User: The target is a nuclear transport factor 2 family protein from Rhodanobacteraceae: MMALTVATWHEIVRTRDARRLVDLLAEDVVFHSPVVHTPQRGKAITTQYLAAALHVLGNDTFRYLREICGDRDAVLEFQLELDGIEVNGVDMMRWDGEGRITEFKVMLRPLKAVNLVHAKMGEMLQASRHVAGTPEAEAAYRSTASDGKGQPA

The starting minibinder is: DNLREAEEIYRVARRILEERNLSRRLREYGEVLISFLESFLDRGSTSPLAMEFLREMERDFLEDVREEQ

A model of the two together, with the target as the first chain:
Amino acid sequence: MMALTVATWHEIVRTRDARRLVDLLAEDVVFHSPVVHTPQRGKAITTQYLAAALHVLGNDTFRYLREICGDRDAVLEFQLELDGIEVNGVDMMRWDGEGRITEFKVMLRPLKAVNLVHAKMGEMLQASRHVAGTPEAEAAYRSTASDGKGQPA
Amino acid sequence: DNLREAEEIYRVARRILEERNLSRRLREYGEVLISFLESFLDRGSTSPLAMEFLREMERDFLEDVREEQ
Repeated sequence: MMALTVATWHEIVRTRDARRLVDLLAEDVVFHSPVVHTPQRGKAITTQYLAAALHVLGNDTFRYLREICGDRDAVLEFQLELDGIEVNGVDMMRWDGEGRITEFKVMLRPLKAVNLVHAKMGEMLQASRHVAGTPEAEAAYRSTASDGKGQPA
Repeated sequence: DNLREAEEIYRVARRILEERNLSRRLREYGEVLISFLESFLDRGSTSPLAMEFLREMERDFLEDVREEQ
């Protein structure tokens, strides 16, 4: 039997309706991106990341291949094509007794897919700290790094 | 241009958040939209992909605001 949390996540992915993320994520959720080492903590930043990912990765080729579900966790393998490149990865999640996601981790392969997704997510989340050359970019990076929150993708 | 459009979206969303009694869900979604907008406006740049996304978020936000009123 698929847990309600996983069923809700499938509906969000199918519809690309980021509005529903606000109710699915726990306040203290932790997000692990496929590219950035530092975990993102909190519902606001996790919602930003997942909303952007739904937009970048959401297309007609997206499908889940394999699902392994436990009592309070799941691993969902997916595949899609983006700009002619096959993207293969896993969404790993855990939830609490109320069904709210407390941990969400994404892994991707192959390297070409990681690089492509990283670039597109960077356009939306300003995740690239290595896009040097503008004072505003450097200031924004320093500000987010000093707080330990709001780490972009 | 795209930055002018992003500024307009920001002003509208901010006014709604400041002036309306919104449900917790809708207020939280609106705050996420504001966070994206502040990021782009502080940086002074956007992209076609980013603008497509912002327009989509704004549309969804405004739709729900109307339905709650």

Where do they meet?

Reply: Binder helices 2 and 3 cover a largely nonpolar patch around the target's A51, A52, H55 and M124, next to a charged area that includes D17, R19, D23 and K43. All structures and binding effects here are computed, not measured, and may be mistaken.

User: What does F40M do to the binder?

Reply: Computed binding goes down. In helix 2, F40 grazes the target's E123 and M124, while methionine only brushes A127. Such faint contacts leave the loss unexplained.

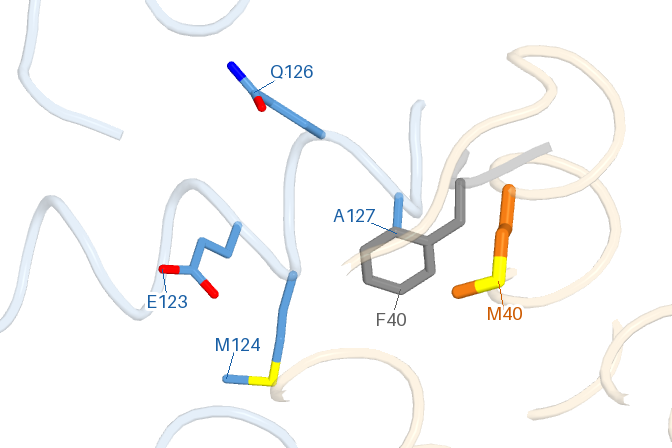
F40M with target E123, M124, Q126 and A127, showing the old side chain in gray, the new in orange and target residues in blue. Dashes in these pictures mark polar contacts in a single prediction; a bond that most other predictions lack is treated as absent in the text.

User: And E52I, in helix 3?

Reply: This mutant is a far poorer predicted binder. Glutamate rests against the target's H55 and hydrogen-bonds to it, whereas isoleucine makes no lasting contact. A new hydrogen bond from binder S39 to the backbone of target A127 apparently cannot compensate.

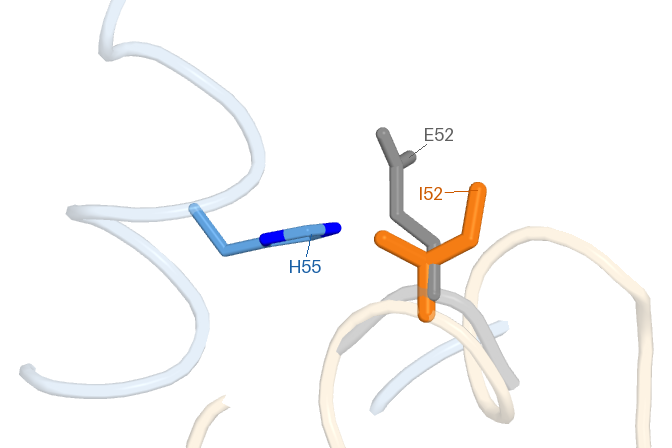
E52I beside target H55.

User: What about F40Q with F53W?

Reply: Computed binding falls sharply. F53, in helix 3, sits against the target's A51, A52, H55 and M124. Tryptophan also reaches Q48 and L125, but the binder shifts, and its S47 now bonds to the backbone of target E123. Binder Q40 only skims the surface. The larger ring may fit badly, though either substitution could be responsible.

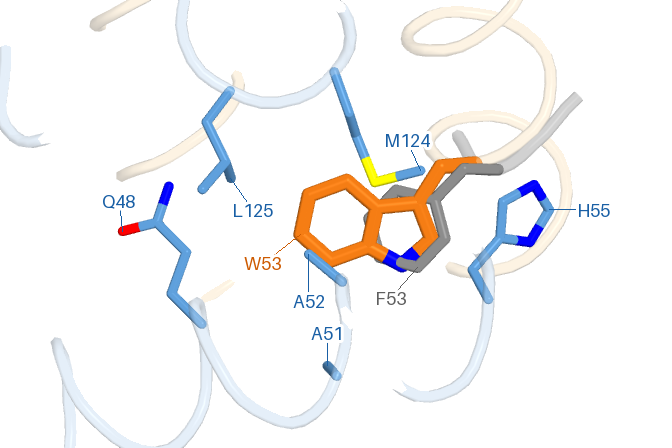
F53W among target Q48, A51, A52, H55, M124 and L125.

User: How does E28R fare?

Reply: It is a poorer predicted binder. This helix 2 position touches the target's V22, between E27 and K43. Glutamate forms a salt bridge with K43 while lying near the like-charged E27, and arginine reverses that arrangement. The pairing with K43 seems the more useful.

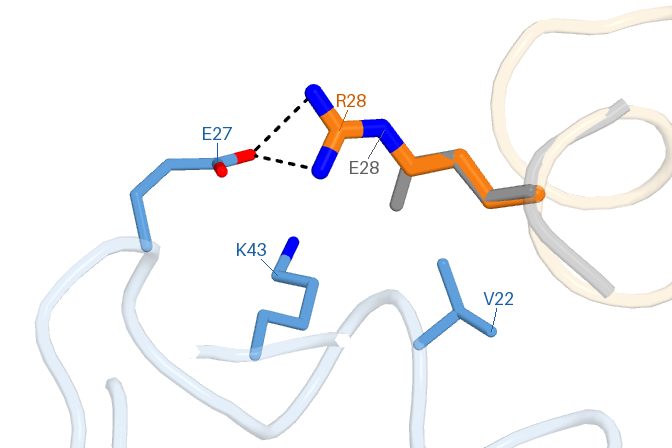
E28R with target V22, E27 and K43.

User: And R43A together with D60W?

Reply: Computed binding is about unchanged, so neither is kept. Alanine in helix 2 gives up arginine's contact with target Q126, while tryptophan in helix 3 spreads over target R16 to R19 and retains the backbone hydrogen bond with R19. The effects could be small or could cancel.

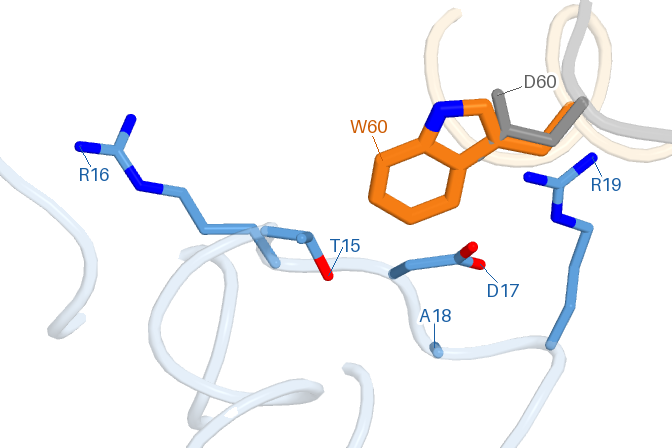
D60W alongside target T15 to R19.

User: What happens with R25S?

Reply: Computed binding goes up, making this the best design so far. Arginine in helix 2 lies against the target's V22 and D23 and forms a salt bridge with D23. Serine simply hydrogen-bonds to D23. A short polar group may suit this spot because it costs less to hold still than a long, flexible one.

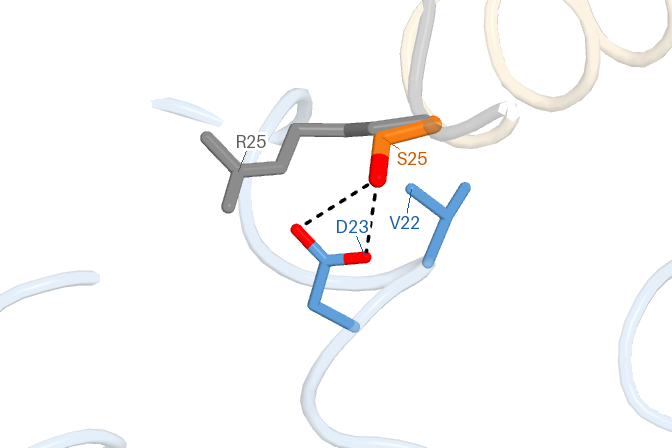
R25S near target V22 and D23, with the old binder overlaid on the new pose.

User: With S25 in place, what does E52D do?

Reply: It makes little difference to computed binding, and E52 stays. The shorter aspartate loses the hydrogen bond to target H55 and hardly reaches the ring. That suggests isoleucine's earlier penalty has more to do with removing charge or polarity than with breaking this bond.

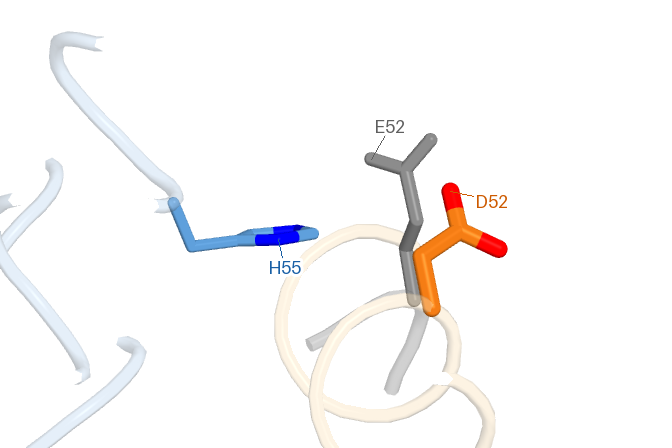
E52D beside target H55.

User: And Y10R, in helix 1?

Reply: The mutant is a better predicted binder and becomes the best design so far. Neither residue holds a contact with the target. Elsewhere, binder F36 gains target A52, and binder R43 hydrogen-bonds to the backbone of target G122 and L125. Meanwhile binder F40 leaves target M124, and binder E52 loses its bond to target H55. The benefit looks indirect, and its cause is unclear.

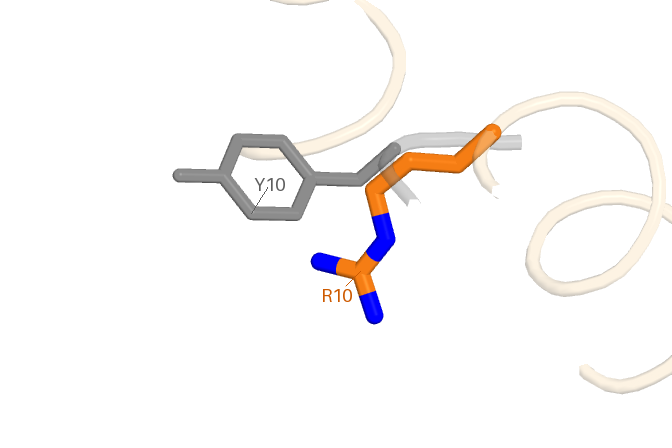
Y10R, with no target residue near enough to draw.

User: What does F53L do on that background?

Reply: Computed binding drops steeply. Leucine meets the same target residues, A51, A52, H55 and M124, but the binder moves and its F36 loses target A52 and M124, despite new contacts elsewhere. Phenylalanine's size and flat shape probably help seat both helices.

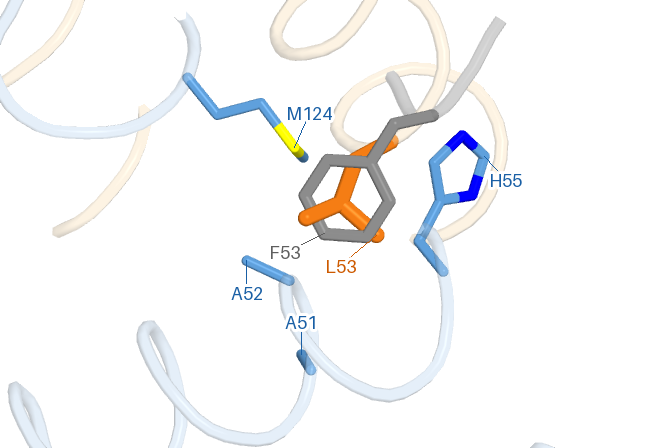
F53L among target A51, A52, H55 and M124.

User: How about D64Q?

Reply: Computed binding holds roughly level, so D64 remains. This helix 3 aspartate forms a salt bridge with target R19, which glutamine only brushes. The contacts that binder F36 and R43 gain with Y10R also disappear, so neither those nor this bridge appear essential.

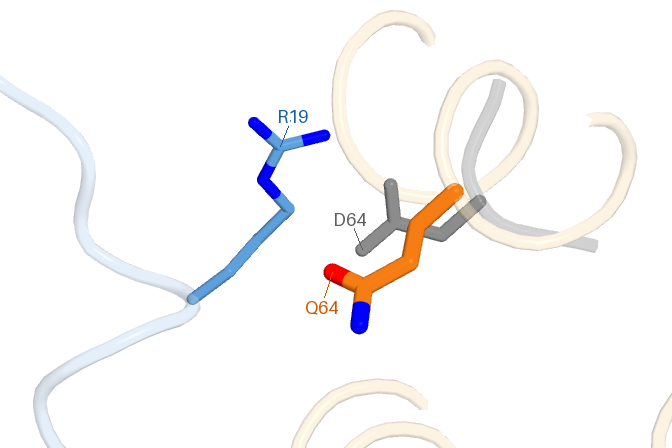
D64Q beside target R19.

User: And D60S?

Reply: That gives a poorer predicted binder. Serine still touches target R19 and removes a like charge near target D17, but the backbone hydrogen bond with R19 is gone. That loss may outweigh the relief from repulsion.

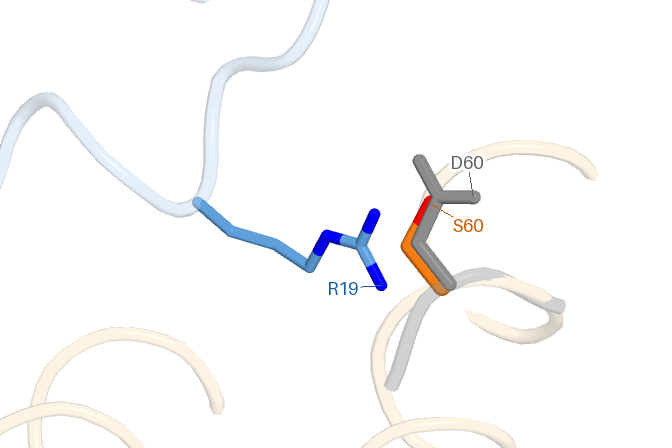
D60S beside target R19.

User: What comes of F53E plus D64E?

Reply: Computed binding goes far down, and the binder has no reliable placement from which to read contacts. Putting a charge on the nonpolar patch is the likelier cause, since position 64 tolerates glutamine, but the substitutions are not separated here.

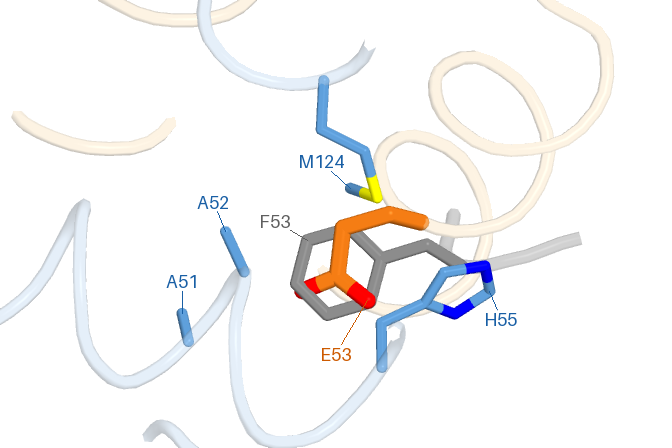
F53E with target A51, A52, H55 and M124.

User: What about S25P?

Reply: Computed binding declines. Proline touches target D23 but cannot supply serine's hydrogen bond, and its ring may also strain helix 2. Being compact is apparently not enough.

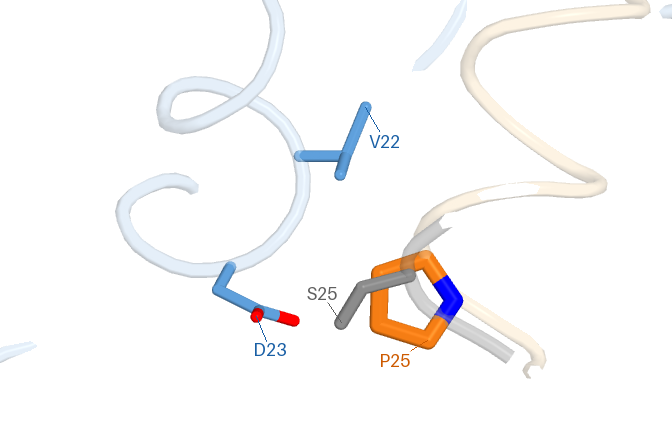
S25P near target V22 and D23.

User: And D60W without R43A?

Reply: It is a poorer predicted binder than the best design so far. Tryptophan lies on target D17 and R19 and keeps aspartate's backbone hydrogen bond, so the contacts offer no clear reason. The earlier neutral result includes R43A and lacks R25S and Y10R, which prevents a direct comparison.

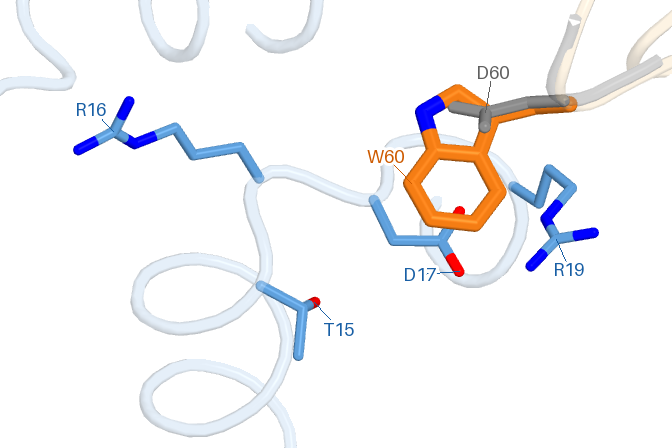
D60W with target T15, R16, D17 and R19.

User: What does Y29E do?

Reply: It sends computed binding sharply down. Tyrosine in helix 2 rests on the target's A18 and R19, and with glutamate no dependable bound arrangement emerges. An acid might seem a natural partner for R19, but the broad aromatic surface probably matters more.

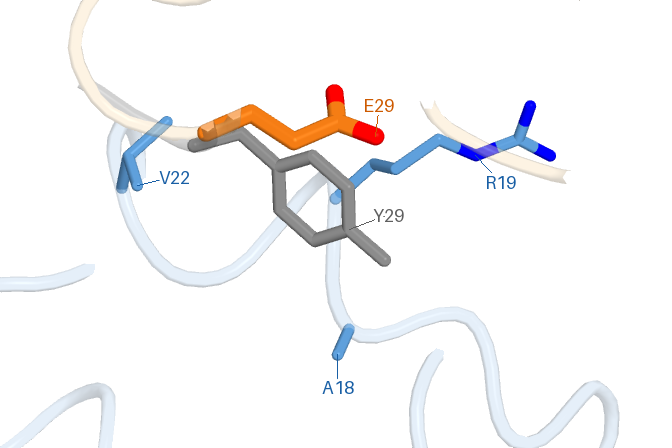
Y29E near target A18, R19 and V22, with the mutant overlaid on the earlier design's pose.

User: How does D60Y compare?

Reply: This is a much poorer predicted binder. Tyrosine touches target D17 and R19 but lacks the backbone hydrogen bond. Binder F36 also loses target A52, and binder R43 its bond to target L125. As with tryptophan, an aromatic ring seems a poor match for this charged area.

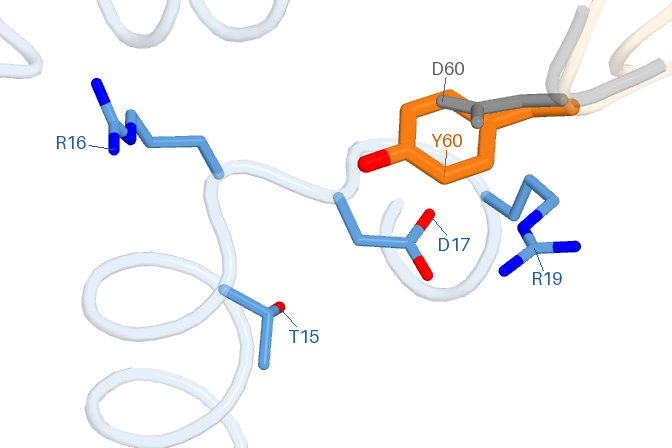
D60Y with target T15, R16, D17 and R19.

User: And E38D combined with D60R?

Reply: Computed binding rises, and both enter the best design so far. Arginine replaces the like-charge pairing with target D17 by a salt bridge, hydrogen-bonds to the backbone of target T15 and keeps the backbone bond with target R19, despite that residue's positive charge. Position 38, in helix 2, has no stable contact with either acid. The contacts point toward D60R, but no mutant isolates it.

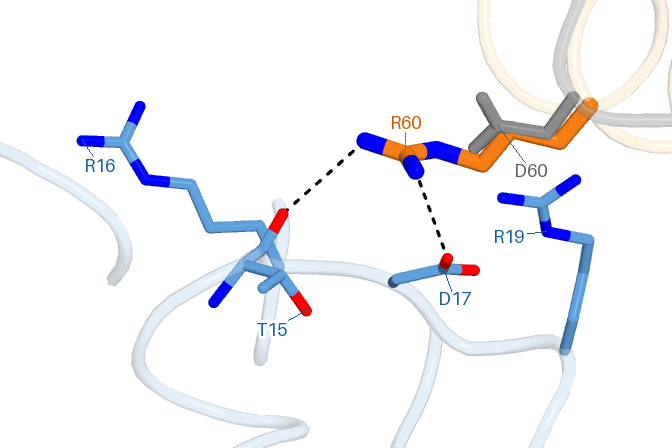
D60R with target T15, R16, D17 and R19.

User: What about L49F?

Reply: Computed binding stays about the same, and L49 is retained. Leucine in helix 3 meets the target's H55, K120 and M124. Phenylalanine trades K120 for V56 and adds a backbone hydrogen bond with H55, while binder F36 picks up target A51. Either hydrophobic side chain seems to serve.

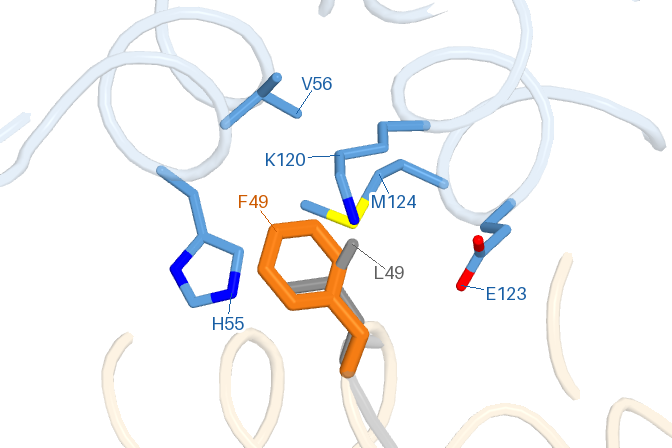
L49F among target H55, V56, K120, E123 and M124.

User: Which design is best overall?

Reply: The one carrying Y10R, R25S, E38D and D60R is a far better predicted binder than the start, with a confidently modelled interface. Its sequence is: DNLREAEEIRRVARRILEERNLSRSLREYGEVLISFLDSFLDRGSTSPLAMEFLREMERRFLEDVREEQ

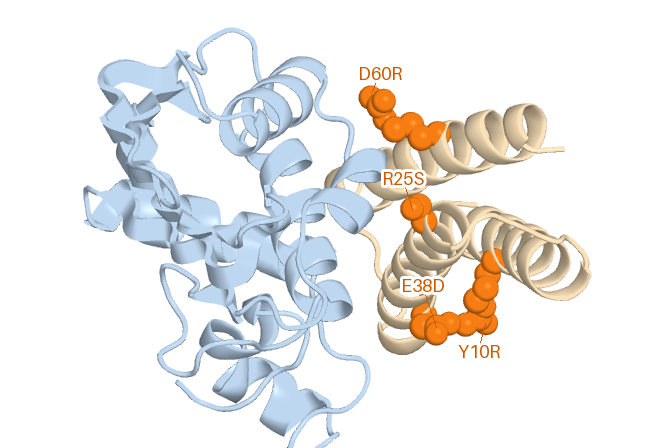
The final complex, with the target pale blue, the binder pale orange and side chains that differ from the start as orange spheres.

User: So what does this target want from a binder?

Reply: The predictions favor aromatic anchors: F53 on the target's A51, A52, H55 and M124, and Y29 on its A18 and R19. Binder V32, F36 and a hydrophobic residue at 49 extend that packing, and position 40 prefers phenylalanine to methionine.

Around them, the predictions favor serine at 25 facing target D23, glutamate at 28 facing target K43, and an acid at 52 near target H55. Arginine at 60, facing target D17, is favored in company with D38, and arginine at 10 helps without steady contact. They argue against acids at the anchors, resizing F53, isoleucine at 52, proline at 25, reversing the charge at 28, and serine or aromatic rings at 60.